Reading an antibody interface on a FaeA/PapI family regulator

The binder, an antibody Fv, covered a mostly helical surface of a FaeA/PapI family transcriptional regulator from Zhenpiania hominis. Every structure and outcome here came from computer prediction, and none from an assay.

Target sequence: MAIKNGDKKKVSKKTEQQLQQILEYMTPDQEYKTSELAEVIGIKASRARVLVNELVKSGKIRASGKNKGRRYKRI

Starting binder: VH: EVQLVESGGGLVQPGGSLRLSCAASGFTSNYYAMHWVRQAPGKGLEWVAATDTLEDDTTYADSVKGRFTISADTSKNTAYLQMNSLRAEDTAVYYCARSRFGPKVGLQYWGQGTLVTVSS VL: DIQMTQSPSSLSASVGDRVTITCRASQSVRFLLAWYQQKPGKAPKLLIYSYSRLQSGVPSRFSGSRSGTDFTLTISSLQPEDFATYYCQQFKGGSTFGQGTKVEIK

This is the structural model for those sequences.
């Protein structure tokens, strides 16, 4: 999905690939920290937080826990 | 049906040059981390170089730094290893290998290897 | 370069045995370690990534663990098809392989 209708921004090919790498790395039966996801795909933690938040918003993963205990699971 | 196919190996004299190619097919994305790994006859695996086409980043083993150059042409799904100033100790089967999950996870896909022999 | 030291260099074991292979890193590589199996004349096959996560299609008798800079590959019940050479690979700084462990079936 490269283009969304209305006033939404296009997702760059780089961002799309990074989102796919995160999802393909994750399995539904395990929990992940942002720091692990950032390191395995070779990006900064701040960038990984943005990508992970997009995946939560789109319903592809869900968050649990708070602050340092925050974890993510693939839906 | 993912495939990686190496080519360009052969016999070369010390001090000579060769260029290896790694053609990829069957992958759903052109953004990847590609590695070259070599194995001398009867010996273990030695990592040679990597390129991350997403971050446009390259890294090399100390043993080849300054002599070898890794590159990629994402429009052709092909990676290359330019090998200059070859030495006898560069004799090996050269594999290309690719990670799908990210550059620091592990090499899921491997080619069949291409033999490079550096001999007088 | 980060040095990866595997032990043992070779071992002989019987079908059904528990086999352990160790890699020690010369400095921290955190969780960025993979294990491979290689049979003669073939390219390596990924078994374990991120030191403990099992690659799809790999039998559950294979597992990986870490204690500091020491990493262990375990085969809980050795099978005839597990006769191979095993390598670890770190991805923390550039990349390096261990020197390999040859597993021979008695």
């Amino acid at each position: 999905m490269a283009i969304k209708n209305g006033d939404k921004k296009k997702v760059s090919k780089k961002t799309e690939q990074q989102l796919q790498q995160i999802l393909e790395y994750m399995t539904p039966d395990q929990e992940y920290k942002t720091s692990e996801l950032a390191e395995v795909i070779g990006i900064k933690a701040s960038r990984a937080r943005v990508l992970v938040n997009e995946l939560v918003k789109s319903g592809k993963i869900r968050a649990s826990g708070k602050n340092k205990g925050r974890r993510y699971k693939r839906i | 049906e993912v495939q990686l196919v190496e080519s360009g190996g052969g016999l070369v004299q010390p001090g000579g040059s060769l260029r290896l190619s790694c053609a990829a097919s069957g992958f759903t994305s052109n953004y990847y981390a590609m590695h070259w790994v070599r194995q001398a006859p009867g010996k273990g695996l030695e990592w040679v170089a990597a390129t991350d086409t997403l971050e446009d980043d390259t890294t090399y083993a100390d043993s080849v730094k300054g002599r070898f150059t890794i590159s990629a042409d994402t429009s052709k799904n092909t990676a290359y290893l330019q090998m200059n100033s070859l030495r006898a100790e560069d004799t090996a089967v050269y594999y290309c290998a690719r990670s799908r999950f990210g550059p620091k996870v592990g090499l899921q896909y491997w080619g069949q290897g291409t033999l490079v022999t550096v001999s007088s | 370069d980060i040095q990866m030291t595997q032990s043992p260099s070779s071992l002989s074991a019987s079908v059904g045995d528990r086999v352990t292979i160790t890699c020690r890193a010369s400095q921290s590589v955190r969780f960025l370690l993979a294990w491979y199996q290689q049979k003669p004349g073939k390219a390596p096959k990924l078994l374990i990534y991120s030191y403990s996560r099992l690659q799809s299609g790999v039998p559950s008798r294979f597992s990986g663990s870490r204690s500091g800079t020491d990493f262990t590959l375990t085969i809980s019940s050795l099978q005839p098809e597990d006769f191979a050479t095993y390598y670890c690979q770190q991805f923390k700084g550039g990349s390096t392989f261990g020197q390999g462990t040859k597993v021979e079936i008695k």

Numbering ran sequentially along each chain. Binder residues are marked VH or VL, and unmarked ones belong to the target. One stretch of helix presented Lys14, Gln17, Gln18, Gln21, Glu24 and Tyr25, and another Glu36, Glu39, Val40 and Ile41. Each step was compared with the parent sequence, the best design up to that point.

Step 1. Valine went in place of VH Lys104, whose backbone hydrogen-bonded to that of Val40, and lysine in place of VL Arg30, which formed a salt bridge with Glu39. The binder's predicted hold was essentially unchanged, and the parent sequence stayed. The valine packed on Val40 and the lysine kept the bridge, perhaps explaining the tie, although VH Arg100 lost its bridge to Glu24.

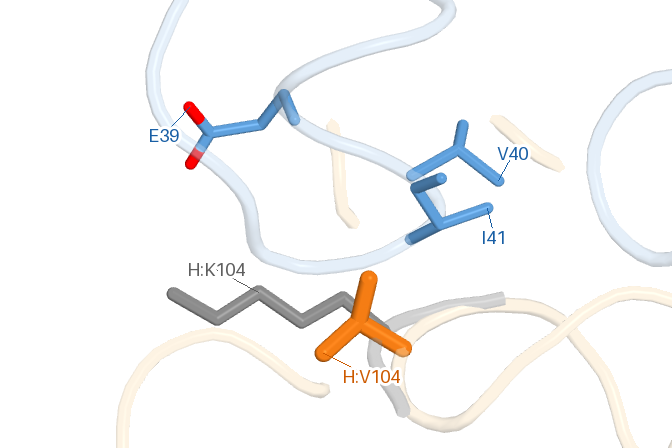
Valine in place of VH Lys104 near Glu39, Val40 and Ile41, with the old side chain gray, the new orange and the target blue. Here and below, any dashes link polar atoms that lie close in one sampled model; the text follows the consensus of the predictions, so the two can differ.

Step 2. Alanine went in place of VH Leu54, which lay against Lys14, Gln17 and Gln18, and histidine in place of VH Phe101, which rested on Glu24 and Tyr25. The modelled grip was looser, and both were dropped. The variant could not be placed reliably, so lost nonpolar surface was only a possible cause.

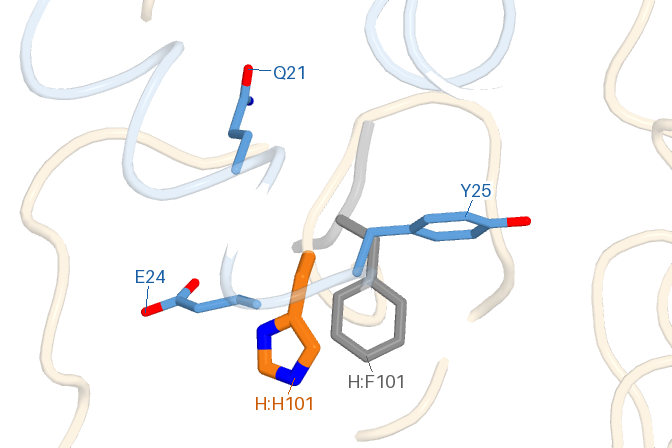
Histidine in place of VH Phe101, with Gln21, Glu24 and Tyr25.

Step 3. Asparagine went in place of VH Glu55, which bridged to Lys14 and hydrogen-bonded to Gln18. Lysine went in place of VL Arg53, which contacted Tyr25, Gln30 and Tyr32 and bridged to Glu36. The binder was expected to bind more tightly, and became the parent sequence. The asparagine kept Gln18 and bonded to the backbone of Ile41 and Gly42, while the lysine packed on Tyr25 and bonded to Gln30. VH Leu54 added a backbone bond to Lys14, and VL Lys92 a bridge to Glu39. Together these apparently outweighed the lost bridges.

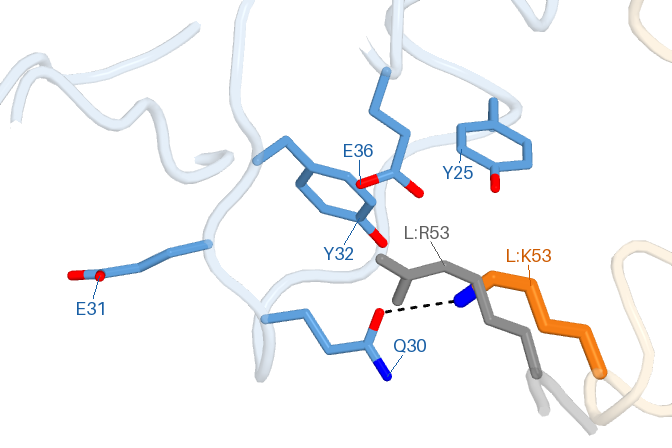
Lysine in place of VL Arg53, with Tyr25, Gln30, Tyr32 and Glu36.

Step 4. Tryptophan went in place of VH Phe101, on Glu24 and Tyr25, and alanine in place of VL Leu32, on Glu39. Predicted affinity fell, and neither was kept. The tryptophan retained the packing and made a backbone bond to Gln21, but the alanine hardly reached Glu39, making it the likelier cause.

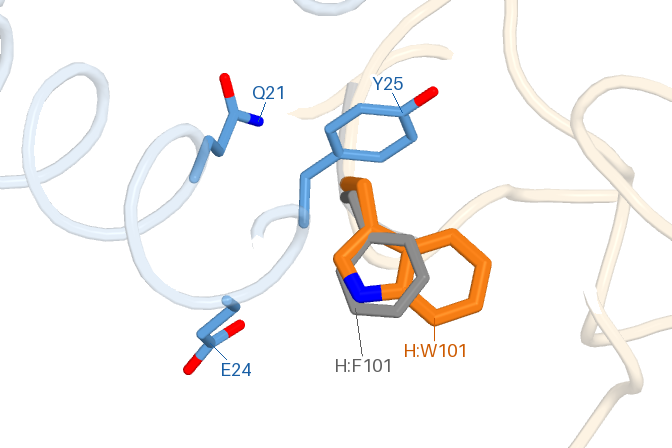
Tryptophan in place of VH Phe101, with Gln21, Glu24 and Tyr25.

Step 5. Valine went in place of VH Phe101 and threonine in place of VL Tyr49, both neighbors of Tyr25. Computed binding held about steady, and the parent sequence remained. The valine still packed on Glu24 and Tyr25, suggesting that a ring was dispensable there. The threonine lost contact and other contacts faded, perhaps offset by VH Tyr32 settling on Gln17 and Gln21.

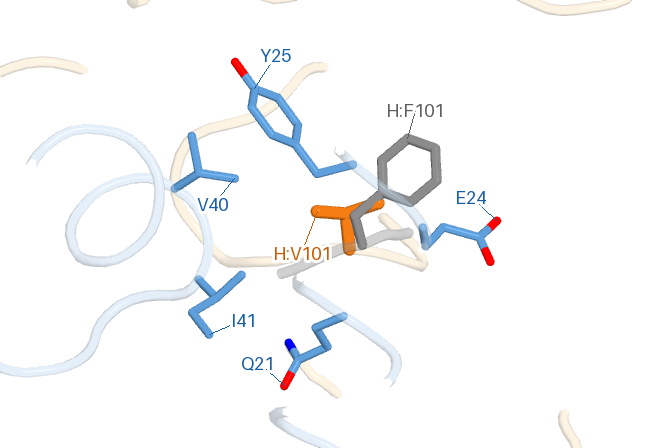
Valine in place of VH Phe101, with Gln21, Glu24, Tyr25 and Val40.

Step 6. Tyrosine went in place of VH Asn55, bonded to Gln18, Ile41 and Gly42, and glutamine in place of VL Leu32, on Glu39. The predicted hold loosened greatly, and both were discarded. No dependable structure emerged, though a bulky ring could plausibly have disrupted the small amide's hydrogen bonds.

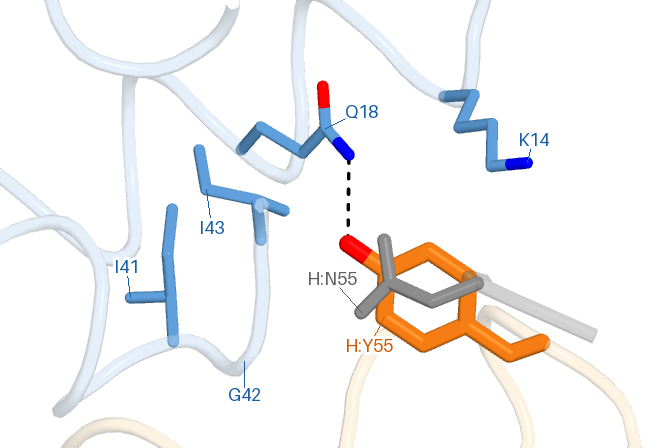
Tyrosine in place of VH Asn55, with Gln18, Ile41 and Gly42.

Step 7. Glycine went in place of VH Tyr32, which only grazed Gln17, and histidine in place of VL Arg30, bridged to Glu39. The modelled grip was tighter, giving a new parent sequence. The histidine both bonded to and packed on Glu39, while the glycine just brushed Gln21. The ring may have fitted better, or glycine may have relaxed its loop, since the gain came despite lost bonds to Gln17 and Gly42.

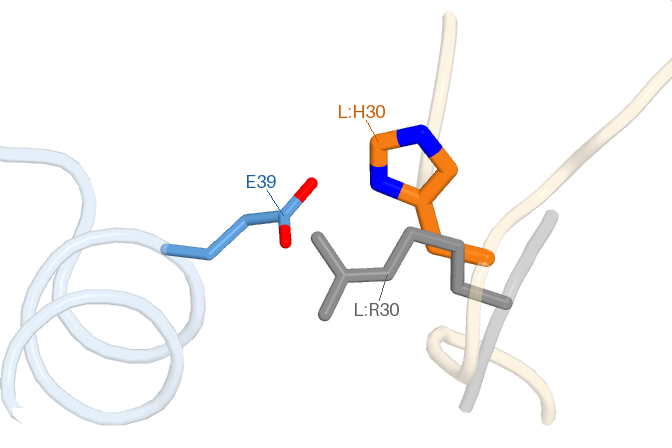
Histidine in place of VL Arg30, with Glu39.

Step 8. Isoleucine went in place of VH Leu54, on Lys14 and Gln17, and aspartate in place of VH Asn55, bonded to Gln18 and the Ile41 backbone. The binder was expected to bind far less tightly and was set aside. The isoleucine kept its packing and added Gln21, but the aspartate traded its hydrogen bonds for a bridge to Lys14. An amide can donate hydrogen bonds and a carboxylate cannot, which may explain this result and step 3.

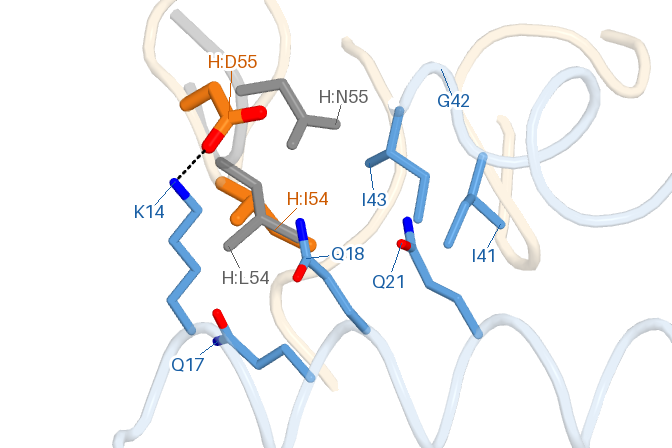
Isoleucine and aspartate in place of VH Leu54 and Asn55, with Lys14, Gln17, Gln18 and Ile41.

Step 9. Lysine went in place of VH Leu54, on Lys14 and Gln17, and asparagine in place of VH Phe101, on Glu24 and Tyr25. Predicted affinity dropped sharply, and neither was kept. The binding geometry was uncertain, but repulsion from Lys14 and lost nonpolar packing were both plausible causes.

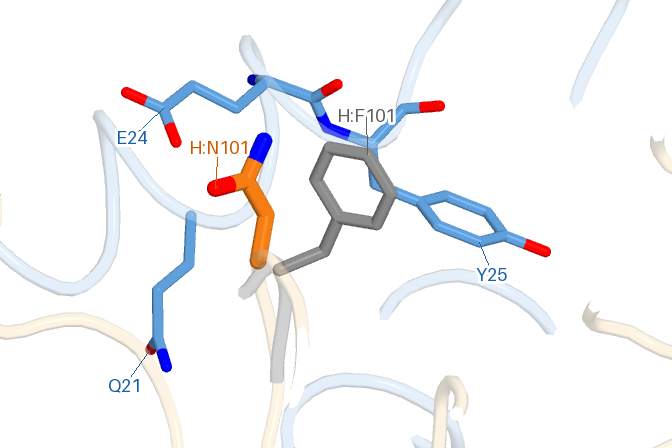
Asparagine in place of VH Phe101, laid onto the parent sequence's pose, with Gln21, Glu24 and Tyr25.

Step 10. Glutamate went in place of both VH Ser29, by now without lasting contact, and VH Arg100, which skimmed Glu24. This lowered computed binding, and the parent sequence stayed. Neither glutamate engaged the target, and VL Lys53 traded packing on Tyr25 for a bridge to Glu36. Added negative charge near Glu24 was probably unfavorable.

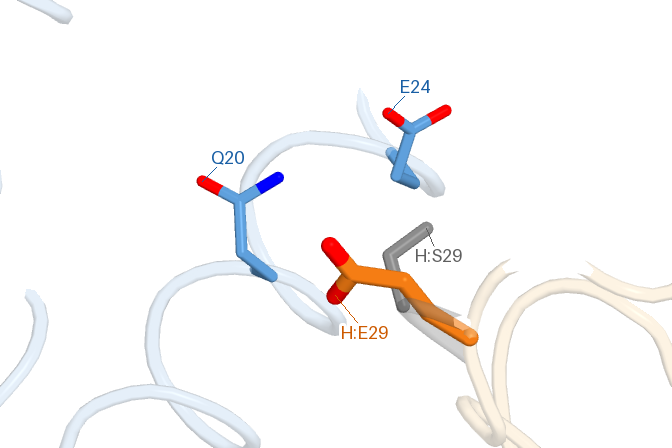
Glutamate in place of VH Ser29, with Gln20 and Glu24.

Step 11. Threonine went in place of VH Asn30, which had no stable contact, and methionine in place of VH Pro103, on Ile41. The predicted hold loosened, and both were dropped. The threonine bonded to Gln17, but the methionine left Ile41 and VH Lys104 lost its backbone bond to Val40. Proline's rigidity may have held that loop in position.

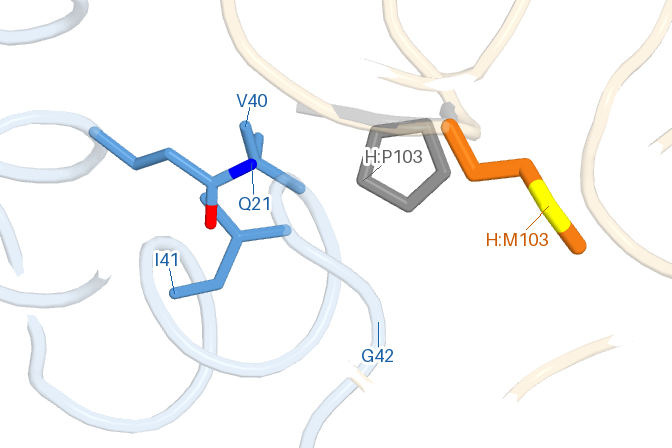
Methionine in place of VH Pro103, with Val40, Ile41 and Gly42.

Step 12. Tyrosine went in place of VH Asn30, still unengaged, aspartate in place of VH Tyr31, on Gln17, and tyrosine in place of VH Phe101, on Glu24 and Tyr25. The modelled grip was about the same, so the parent sequence stood. VH Tyr30 packed on Gln17, Gln20 and Glu24, perhaps compensating for the neighboring ring's removal. The aspartate scarcely met Gln21, and VH Tyr101 preserved the phenylalanine's contacts.

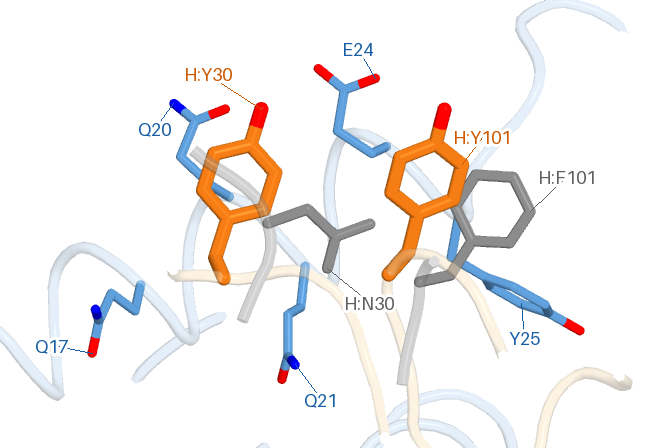
Tyrosines in place of VH Phe101 and Asn30, with Gln17, Gln20, Glu24 and Tyr25.

Step 13. Threonine went in place of VH Ser29, which lacked a steady partner, and aspartate in place of VL Tyr49, on Tyr25. The binder was expected to bind less tightly and was not kept. The threonine grazed Gln20 and Glu24, and the aspartate lost Tyr25. Because step 5 had tolerated that loss, negative charge facing an acidic surface seemed a better explanation.

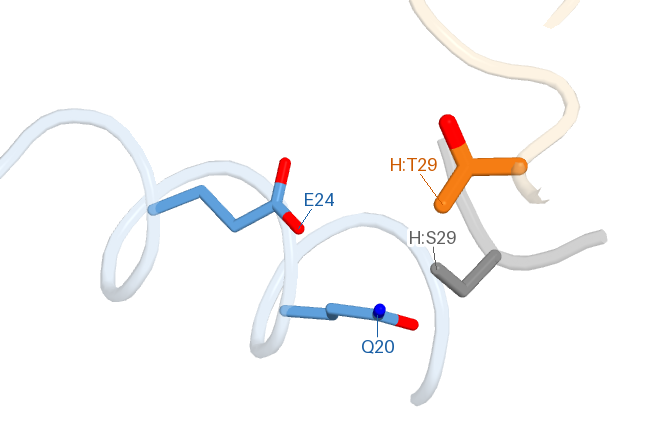
Threonine in place of VH Ser29, with Gln20 and Glu24.

Step 14. Valine went in place of the unengaged VH Ser29, isoleucine in place of VH Asp52, which brushed Ile41, and phenylalanine in place of VH Gly102, close to Gln21, Val40 and Ile41. Predicted affinity fell steeply, and all were discarded. No trustworthy pose resulted, so crowding at the former glycine remained conjecture.

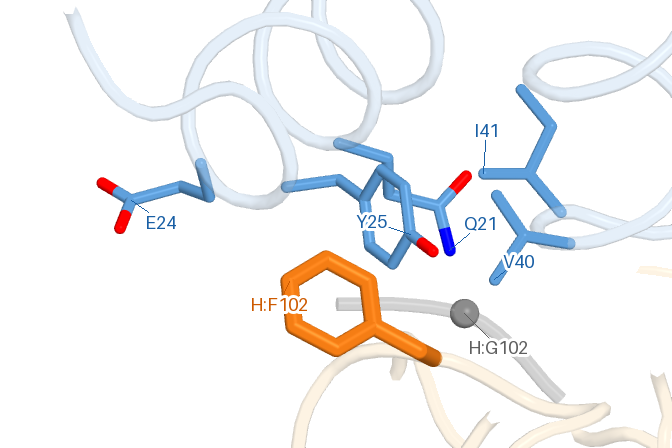
Phenylalanine in place of VH Gly102, with Gln21, Val40 and Ile41.

Step 15. Tyrosine went in place of VH Phe101, on Glu24 and Tyr25. Histidine went in place of both VL Phe31, on Glu36, Glu39 and Val40, and VL Ser50, bonded to Tyr25. Computed binding was much lower, and the parent sequence stayed. The tyrosine behaved as in step 12, pointing suspicion at the histidines. VL His31 lost most of its packing, while VL His50 kept its bond and pressed on Tyr25 and Val40, possibly displacing neighbors: VL Tyr49 and the VH Lys104 backbone both lost contact.

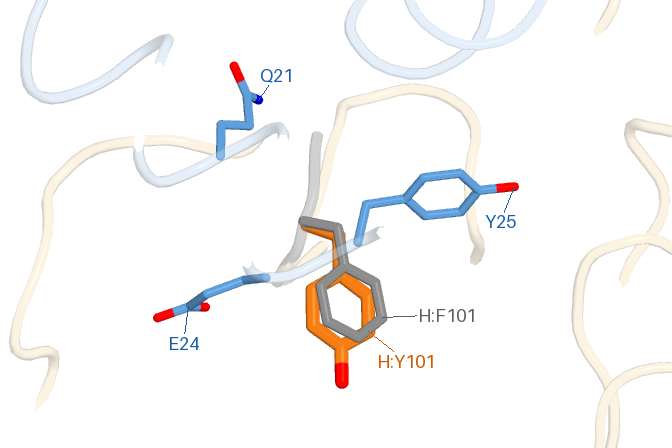
Tyrosine in place of VH Phe101, with Gln21, Glu24 and Tyr25.

Step 16. Threonine went in place of VH Val105, on Tyr25 and Val40, isoleucine in place of VL Tyr49, on Tyr25, and alanine in place of VL Tyr51, which had no lasting contact. The predicted hold tightened, and this became the parent sequence. Each position kept the same partners or lack of them, so contacts did not explain the gain.

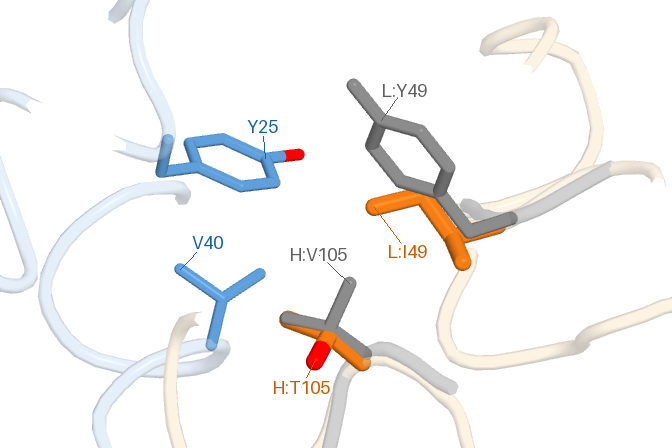
Threonine in place of VH Val105 and isoleucine in place of VL Tyr49, with Tyr25 and Val40.

Step 17. Phenylalanine went in place of VH Leu54, which packed on Lys14 and Gln17 and made a backbone bond to Lys14, and valine in place of VL Ile49, on Tyr25. The modelled grip was far looser, and neither was kept. The phenylalanine still packed but lost the bond, and the valine fell short of Tyr25. VH Asn55 also released Ile41 and VH Lys104 released Val40, suggesting a wider shift in fit.

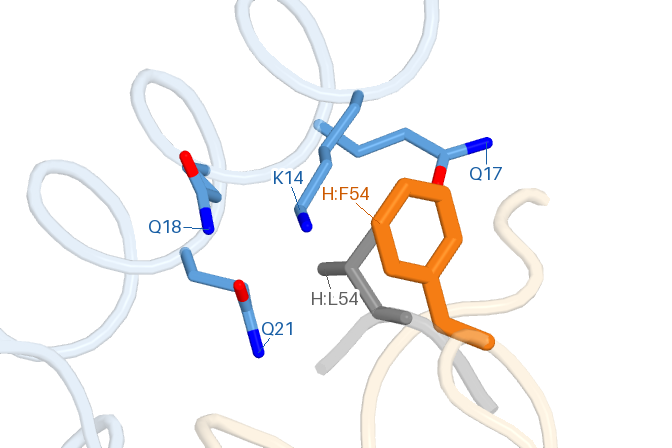
Phenylalanine in place of VH Leu54, with Lys14, Gln17 and Gln18.

The best design came from step 16, with a confidently modelled interface and far better predicted binding than the start. It carried Gly32, Asn55 and Thr105 in VH, and His30, Ile49, Ala51 and Lys53 in VL. These arrived in groups, so none earned credit alone.

Final binder: VH: EVQLVESGGGLVQPGGSLRLSCAASGFTSNYGAMHWVRQAPGKGLEWVAATDTLNDDTTYADSVKGRFTISADTSKNTAYLQMNSLRAEDTAVYYCARSRFGPKTGLQYWGQGTLVTVSS VL: DIQMTQSPSSLSASVGDRVTITCRASQSVHFLLAWYQQKPGKAPKLLIISASKLQSGVPSRFSGSRSGTDFTLTISSLQPEDFATYYCQQFKGGSTFGQGTKVEIK

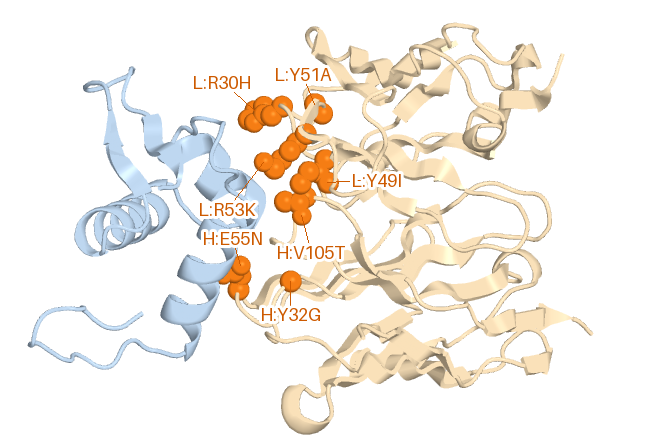
The final complex, with the target pale blue, the binder pale orange and side chains differing from the start as orange spheres.

The predictions favored close packing around Tyr25 and Val40, from a nonpolar or aromatic residue at VH 101, VH Thr105, VL Phe31 and VL Ile49, with VL Ser50 and VL Lys53 supplying hydrogen bonds. They favored leucine at VH 54 against Lys14 and Gln17, and a neutral amide at VH 55 linking Gln18 to the Ile41 backbone. VH Gly102 and VH Pro103 seemed best left intact, with the VH Lys104 backbone paired to Val40. On the acidic side chains, Glu24 was met by VH Tyr31 and VH Arg100, and Glu39 by VL His30, VL Leu32 and VL Lys92.

The predictions disfavored variants with acids at VH 55, VH 100 or VL 49, added bulk at VH 55 or VH 102, or any tested replacement of VH Leu54, VL Phe31 or VL Leu32, though none of these changes was tried alone. Overall, they appeared to favor snug packing and backbone hydrogen bonds over additional salt bridges.